Recognition of a DUF4258 domain-containing protein by a nanobody

A surface that mixes charged and nonpolar groups poses a problem of balance: a binder must cover the hydrocarbon without leaving polar groups deprived of both water and a partner. The site on this target, a DUF4258 domain-containing protein from Thermococcaceae, presented such a mixture across strands, loops and helices.

The target sequence was: MLLTRHARERLIKRLAKRRSSERVYRALWDFLDRSKKLMINDEVVIFTDGRKSLVCVKLPCERLPLEEIRTRVRGISEPYECVFPDGKLGKTTVPSKFLEMIPDGIYCFYLNREKRSLYVGSESPLLAVTLRPAKRWERDS

The starting nanobody, 115 residues long, was: QLQLVESGGGLVQAGGSMRLSCAASRNIEGDLMGWHRQAPGKQRELVAKIVEDYTSYADSVKGRFTISRDNTKNTVYLQMNSLKVEDTAVYYCAALDLIPYTTYWGQGTQVTVSS

Computed backbone of the complex, before any changes:
């Protein structure tokens, strides 16, 4: 799962209470683990624990063989926030090393050079847009 | 409430460029914004979407169209390059209102690409 700046700040304020990426993503995973998933439509997914709701949108990705993904990231020497298969994430200057531990195959690839974020996964990435109080219909679903 | 006003459409020759603008009535920095288009007799289709720095495009426009925003002007742009006759449509700015799950639409702007 990728985070907008807004969603990250909401996660920090409401859940993690710490600004480090490790703490933010740990709080995110704990929230996701206790939450039910609501498929709203083809683009919108909501996770809710009954008190808060994380609103997400689907991003399209480029489906590429892992070999080509390695080529696309080879020049990265700056810290990137990376999301890998199995939900592994980290900040690294060498995402190619993490790609070596992934089985060969075709993956969804998303790279944002301005955000310095990388996603590699089996499905299209979800982008968290905001964390807000849960609405009644979300609790009751 | 959110009001969206599109501008910048018109007639352009194939291979040309055009920039569409969408002015929003409030700050849209955290909103999911998009451009859709509808050709005569066809269903409205997604062209591009943006939330913060994240963008995505329909396959038919990748590499030719660029969505962007100016948060100081509450405005979203669609830069259209290498235009084709197939790009002829009414273009709509859209905001997904994720709180009530309603899409807000502008009135549309006509883009006509002549050969």
């Amino acid at each position: 799962m990728l985070l907008t700046r807004h969603a990250r700040e909401r996660l920090i304020k409401r859940l993690a209470k710490r600004r480090s990426s490790e703490r933010v993503y740990r709080a995110l995973w704990d929230f996701l683990d206790r939450s039910k998933k609501l498929m709203i439509n083809d683009e919108v997914v909501i996770f809710t624990d009954g008190r808060k709701s994380l609103v997400c949108v689907k991003l399209p990705c480029e489906r590429l063989p892992l070999e080509e993904i390695r080529t696309r990231v080879r020049g990265i020497s700056e810290p990137y926030e990376c999301v890998f298969p199995d939900g592994k994430l980290g900040k690294t200057t060498v995402p190619s090393k993490f790609l070596e531990m992934i089985p060969d195959g075709i993956y969804c690839f998303y790279l944002n050079r301005e955000k310095r974020s990388l996603y590699v996964g089996s499905e299209s990435p979800l982008l968290a847009v905001t964390l807000r109080p849960a609405k009644r219909w979300e609790r009751d679903s | 409430q959110l009001q969206l006003v599109e501008s910048g459409g018109g007639l352009v020759q194939a291979g040309g460029s055009m920039r569409l603008s969408c002015a929003a009535s409030r700050n849209i920095e955290g909103d999911l914004m998009g451009w859709h288009r509808q050709a005569p007799g066809k269903q409205r289709e997604l062209v591009a979407k943006i939330v913060e720095d994240y963008t995505s495009y329909a396959d038919s426009v990748k590499g030719r169209f660029t969505i962007s925003r100016d948060n100081t002007k509450n405005t979203v742009y669609l830069q259209m390059n290498s235009l084709k006759v197939e790009d002829t449509a009414v273009y709509y700015c859209a905001a997904l209102d994720l709180i009530p799950y309603t899409t807000y639409w502008g009135q549309g702007t006509q883009v006509t690409v002549s050969s």

All structures and changes in binding were computed, with nothing measured in the laboratory. Residues were numbered sequentially along each chain, without an antibody numbering scheme. Each trial mutated the best design so far, called the reference, and was compared with it.

The first trial introduced G30L into CDR1, the first of the nanobody's binding loops, and the result was an improvement in predicted binding. The starting design could not be placed reliably on the target, whereas the variant rested its leucine against target H6. Leucine offers nonpolar surface and restricts the backbone more than glycine does, and either property may have helped. The variant became the reference.

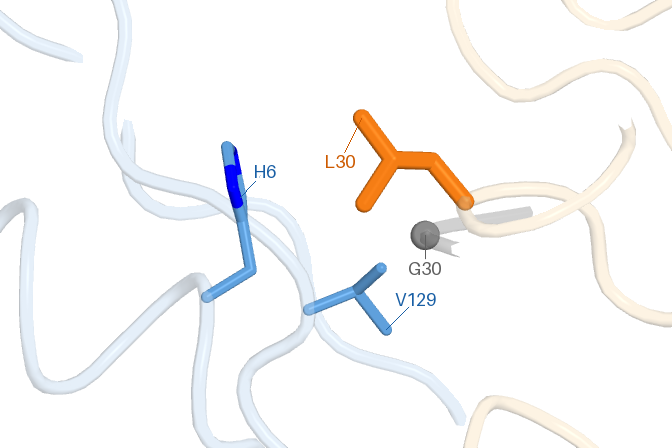
G30L is shown near target H6 and V129, with the old residue gray, the new one orange and the target's residues blue. These views use one predicted model apiece and draw its polar contacts as dashes; the discussion ignores those that don't recur across predictions.

Predicted engagement of the target by the Y54V variant, altered in CDR2, waned sharply. The tyrosine had lain against target L2, T4, Y110, K115 and L127, hydrogen bonding to S117 and the L3 backbone. With valine, no dependable binding mode emerged. In this sequence context, the smaller side chain apparently could not make up for those interactions.

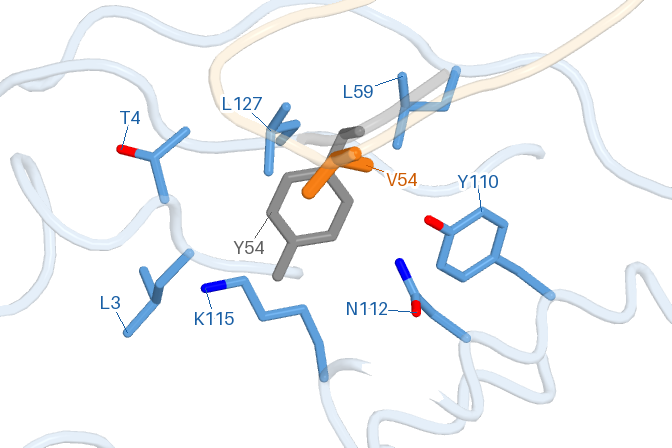
Y54V is shown among target L3, T4, Y110, K115 and L127.

According to the model, E52Q/T55N in CDR2 likely had no effect on binding. Glutamine gave up the glutamate's salt bridge to target K115 and its contacts with R5, but hydrogen bonded to T4 and the backbones of H6 and V129, perhaps an even exchange. Binder position 55 kept its main-chain hydrogen bond to target Y110. Neither mutation was retained.

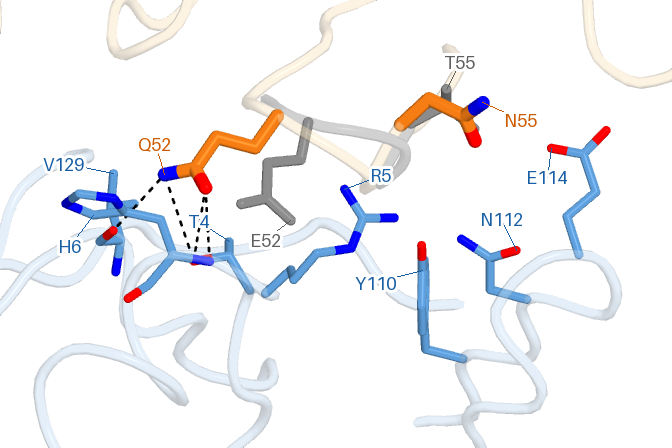
E52Q/T55N is shown with target T4, R5, H6, Y110 and V129.

Under S56Y/Y101F, in CDR2 and CDR3 respectively, predicted affinity moved upward. The new tyrosine touched target P60, as serine had. Binder F101 lacked the hydroxyl that had bonded to target R132 but stayed among I40, V44, I46 and W137, a nonpolar cluster well suited to a phenyl ring. Elsewhere, binder L30 reached target V129, while binder E29 lost a salt bridge to target R5. Neither mutation could be credited alone, and both entered the reference.

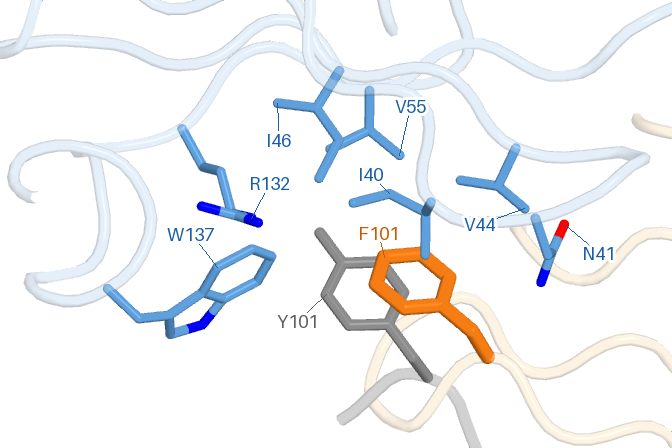
Y101F is shown among target I40, V44, I46, R132 and W137.

A second look at Y54V, now on the updated reference, suggested severe harm to predicted binding. The tyrosine had again nestled between the target's N-terminal residues and Y110, K115 and L127, and its replacement again left the complex without a reliable arrangement. The mutations at binder positions 56 and 101 had evidently not made valine acceptable.

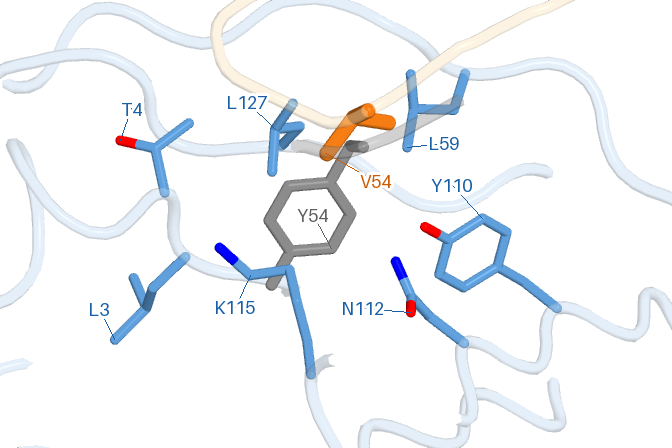
Y54V is shown beside target L3, T4, Y110, K115 and L127.

For this binder, T55P/F101Y was predicted to be binding-neutral. Proline made a main-chain hydrogen bond to target Y110, which threonine had only grazed in this reference. The restored tyrosine occupied the same nonpolar cluster and hydrogen bonded to target R132 and E138. Such bonds may add little when they merely replace bonds to water. The reference stood.

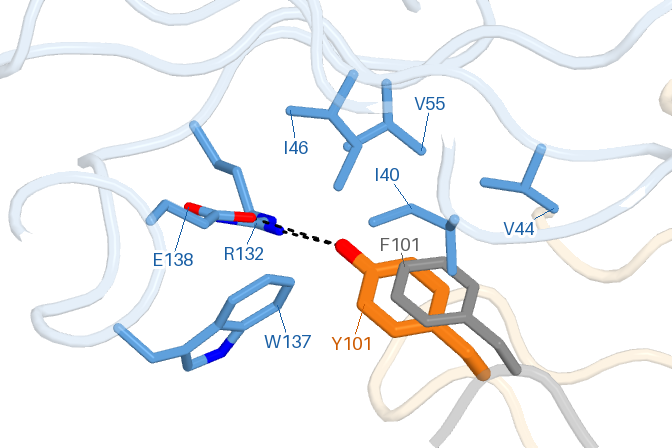
F101Y is shown with target I40, V44, I46, R132, W137 and E138.

Introducing E52Q/Y54F gave no real shift in predicted binding. Phenylalanine preserved most of the tyrosine's packing, although it lost contact with target K115 and the hydrogen bond to the L3 backbone. Glutamine again bonded to target T4, H6 and V129. Neither the charge at binder position 52 nor the hydroxyl at 54 appeared essential, but the pair was not adopted.

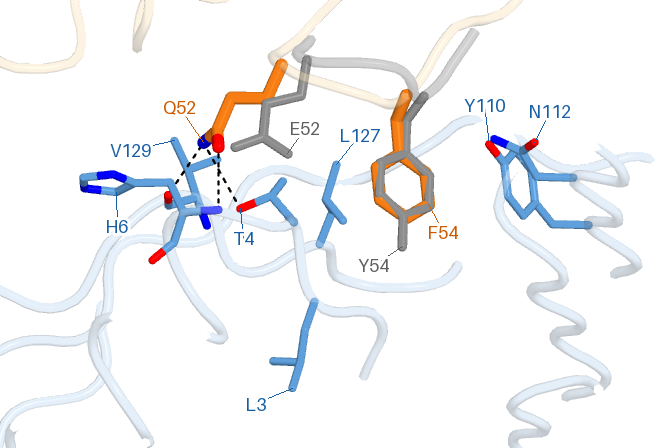
E52Q/Y54F is shown with target L3, T4, H6, Y110, L127 and V129.

Modelled engagement by the E52H variant fell steeply. Glutamate had fitted against target T4 and R5 and hydrogen bonded to the backbone of R5 and H6, at the start of a helix. The histidine variant found no convincing position. Since glutamine had been tolerated, the likelier fault was shape: a rigid ring may not reach backbone groups accessible to a slender, flexible side chain.

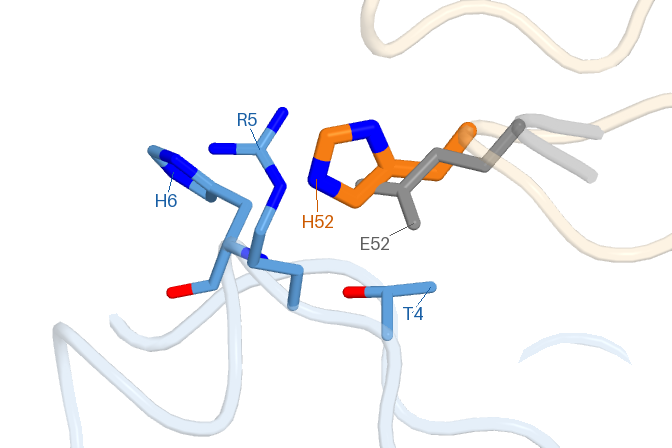
E52H is shown beside target T4, R5 and H6.

The model indicated that V51I/D53G, both in CDR2, likely diminished binding. Isoleucine met target V129 just as valine had. Glycine kept a main-chain hydrogen bond to target N112 but surrendered the aspartate's packing and salt bridge with K115. That loss, or a looser loop, was a plausible cause, although the extra bulk of isoleucine could not be excluded.

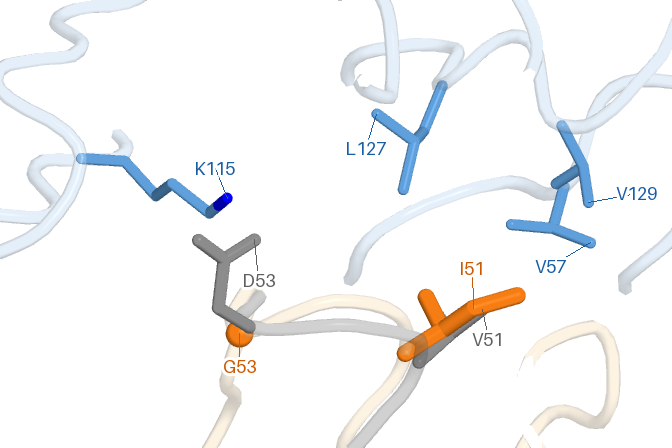
V51I/D53G is shown with target V57, K115, L127 and V129.

Under K49Y/T55F, also in CDR2, computed affinity moved downward. The lysine's salt bridge with target E43 gave way to a hydrogen bond from tyrosine to the target's K58 backbone, while phenylalanine bonded to target Y110 only through its main chain. Packing shifted elsewhere too, with binder L30 leaving target V129. The lost charge pair may have mattered, but the mutations were not separated.

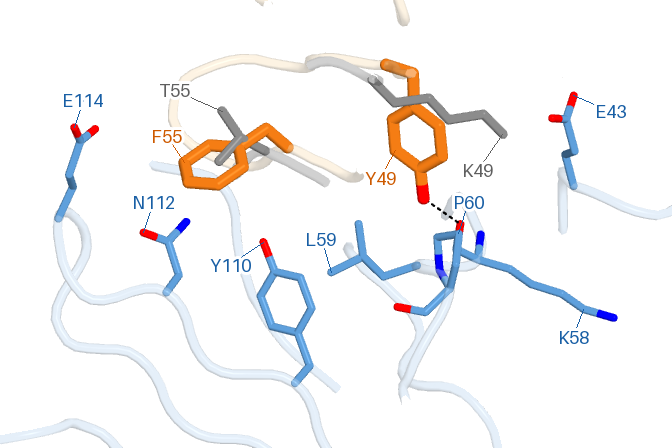
K49Y/T55F is shown with target E43, K58, P60 and Y110.

On assessment, D31V/Y54V seemed to help predicted binding. Binder position 31, in CDR1, made no lasting contact with the target as either residue. Binder V54 covered less than tyrosine had, touching target T4, K115 and L127, but its neighbours gained hydrogen bonds, E52 to target T4 and D53 to the backbone of target R5. Because Y54V alone had been very damaging on this same reference, the difference lay with D31V. Direct contacts did not explain the rescue, which may have involved loop conformation or the removal of charge. Both mutations were carried forward.

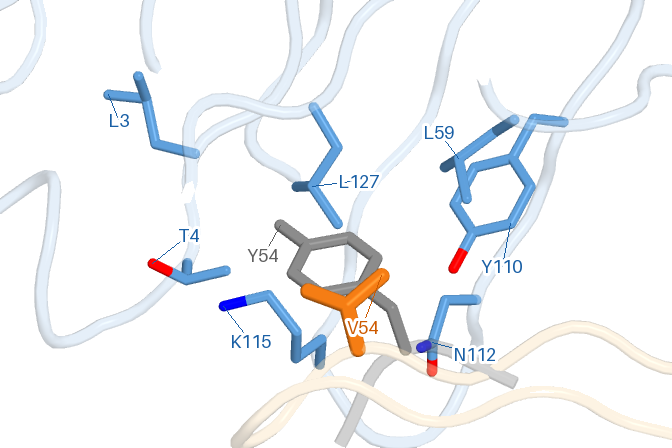
Y54V is shown near target T4, Y110, K115 and L127.

For this binder, I99N in CDR3 was predicted to help binding. Isoleucine had found no stable partner on the target, whereas asparagine hydrogen bonded to target K135. The gain probably came from replacing an idle hydrocarbon with an amide able to accept a bond from lysine. This variant became the reference.

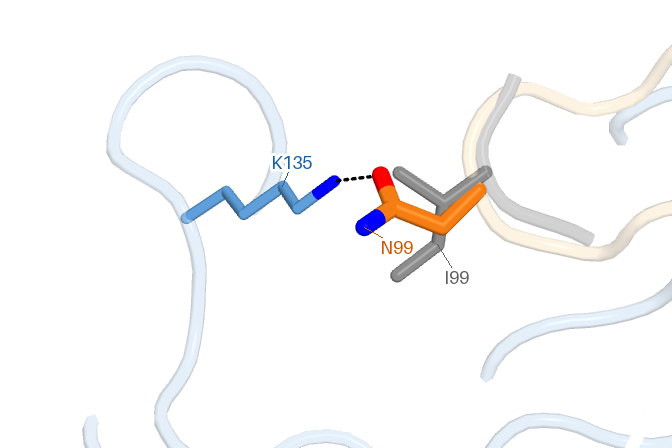
I99N is shown beside target K135.

Introducing P100D at the next CDR3 position left predicted binding about where it was. Neither residue held on to the target. Binder F101 gained a main-chain hydrogen bond to target N41 while binder N99 lost its bond to target K135, changes that may have cancelled. Proline was kept.

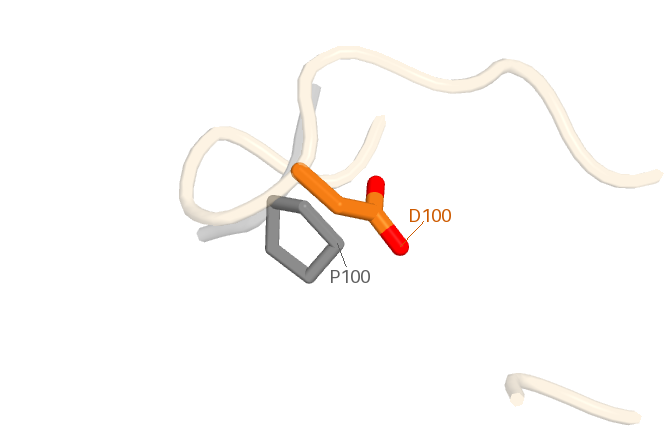
P100D is shown with no target residue close enough to be drawn.

Predicted engagement by the L32N/E52H variant weakened greatly. In the reference, L32 of CDR1 had covered target V57, and binder E52 had hydrogen bonded to target T4, R5 and H6. The variant had no well-defined placement. Histidine had already been disruptive alone and may have sufficed here, so the cost of a polar residue at binder position 32 remained unknown.

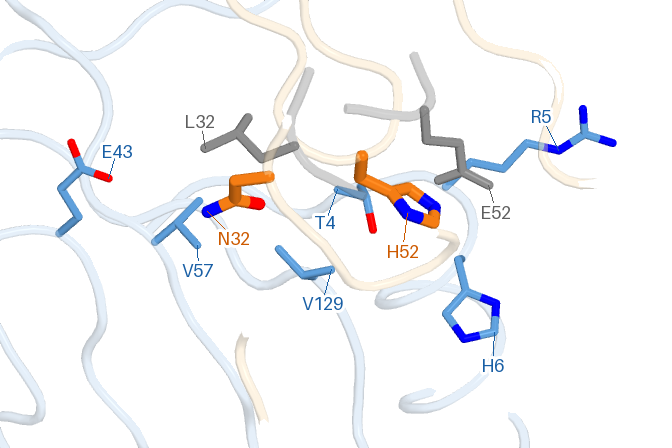
L32N/E52H is shown with target T4, R5, H6 and V57.

By the model's account, V54I/N99E likely reduced binding. Glutamate formed a salt bridge with target K135 in place of the asparagine's hydrogen bond. Isoleucine, however, lost touch with target T4, and the bonds from binder E52 to target T4 and from binder D53 to the target's R5 backbone disappeared. A disturbance of CDR2 may have outweighed the new charge pair, although neither mutation was tested singly.

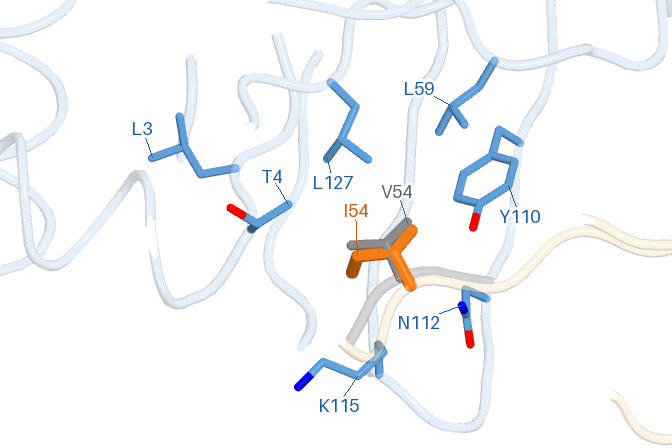
V54I is shown among target T4, Y110, K115 and L127.

Under D53N/L96F, expected affinity dropped a long way. Binder D53 had formed salt bridges with target R5 and K115, and L96, in CDR3, had leaned on target E43 and V44. No trustworthy complex was obtained for the variant. Neutralizing the aspartate, crowding the leucine's space with a ring, or both could have been responsible.

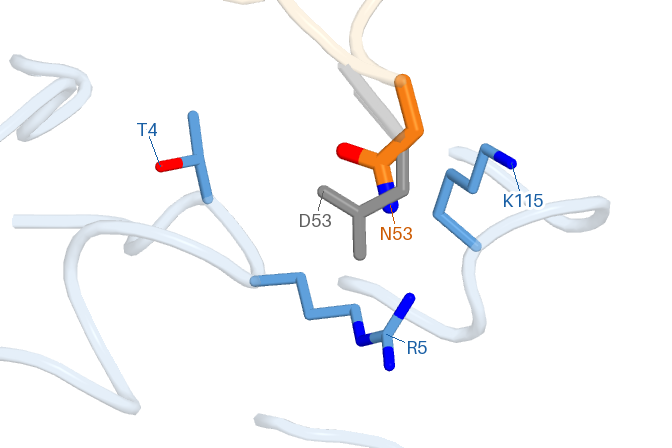
D53N is shown beside target T4, R5 and K115.

A look at L30I/L96R suggested that it hurt predicted binding badly. Isoleucine kept the contact with target H6 but not V129. Arginine formed salt bridges with target D42 and E43 yet gave up the leucine's packing on V44. Binder L32 also left target V57, and binder E52 and D53 lost hydrogen bonds to target T4 and R5 respectively. The added charge pairs apparently did not repay this wider loss of fit.

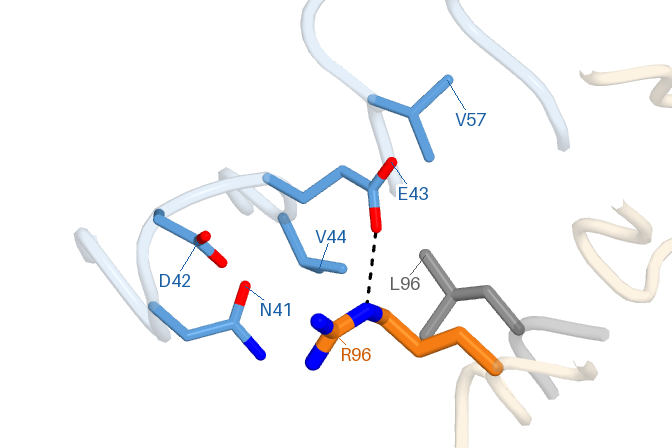
L96R is shown with target D42, E43, V44 and V57.

The best design overall was the reference established by I99N, carrying G30L/D31V/Y54V/S56Y/I99N/Y101F. It was predicted to bind far better than the starting nanobody, although confidence in its modelled interface was only moderate.

Its sequence was: QLQLVESGGGLVQAGGSMRLSCAASRNIELVLMGWHRQAPGKQRELVAKIVEDVTYYADSVKGRFTISRDNTKNTVYLQMNSLKVEDTAVYYCAALDLNPFTTYWGQGTQVTVSS

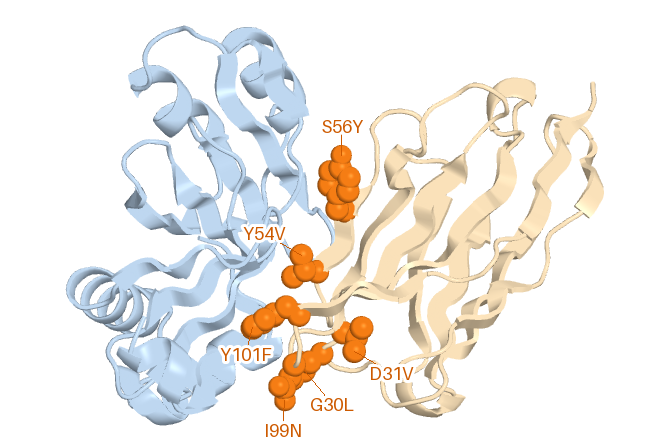
The whole final complex is shown with the target pale blue, the binder pale orange and the side chains that differ from the start as orange spheres.

Taken together, the predictions favored a polar CDR2 segment fitted against the start of the target's N-terminal helix. Binder position 52 suited a flexible hydrogen-bonding side chain, glutamate or, on earlier references, glutamine. Aspartate at 53 paired with target R5 and K115, and lysine at 49 with target E43, although their value was inferred only from paired mutations. Binder position 54 depended on context: an aromatic ring served alongside D31, and valine was favored only together with V31. Position 55 bonded through its main chain and accepted asparagine or proline.

Around that segment, the predictions favored nonpolar cover. Binder L30 lay on target H6 and V129, binder L32, V51 and L98 on the target's strand valines, and binder L96 on target V44. Binder Y56 met target P60, and an aromatic ring at 101 occupied the target's I40, V44, I46 and W137 cluster, while asparagine at 99 supplied a partner for target K135. The changes to avoid were histidine at binder position 52, valine at 54 without its companion at 31, and combinations that removed the charges at 49 or 53, replaced the leucine at 96, or gained salt bridges at the expense of existing packing and hydrogen bonds.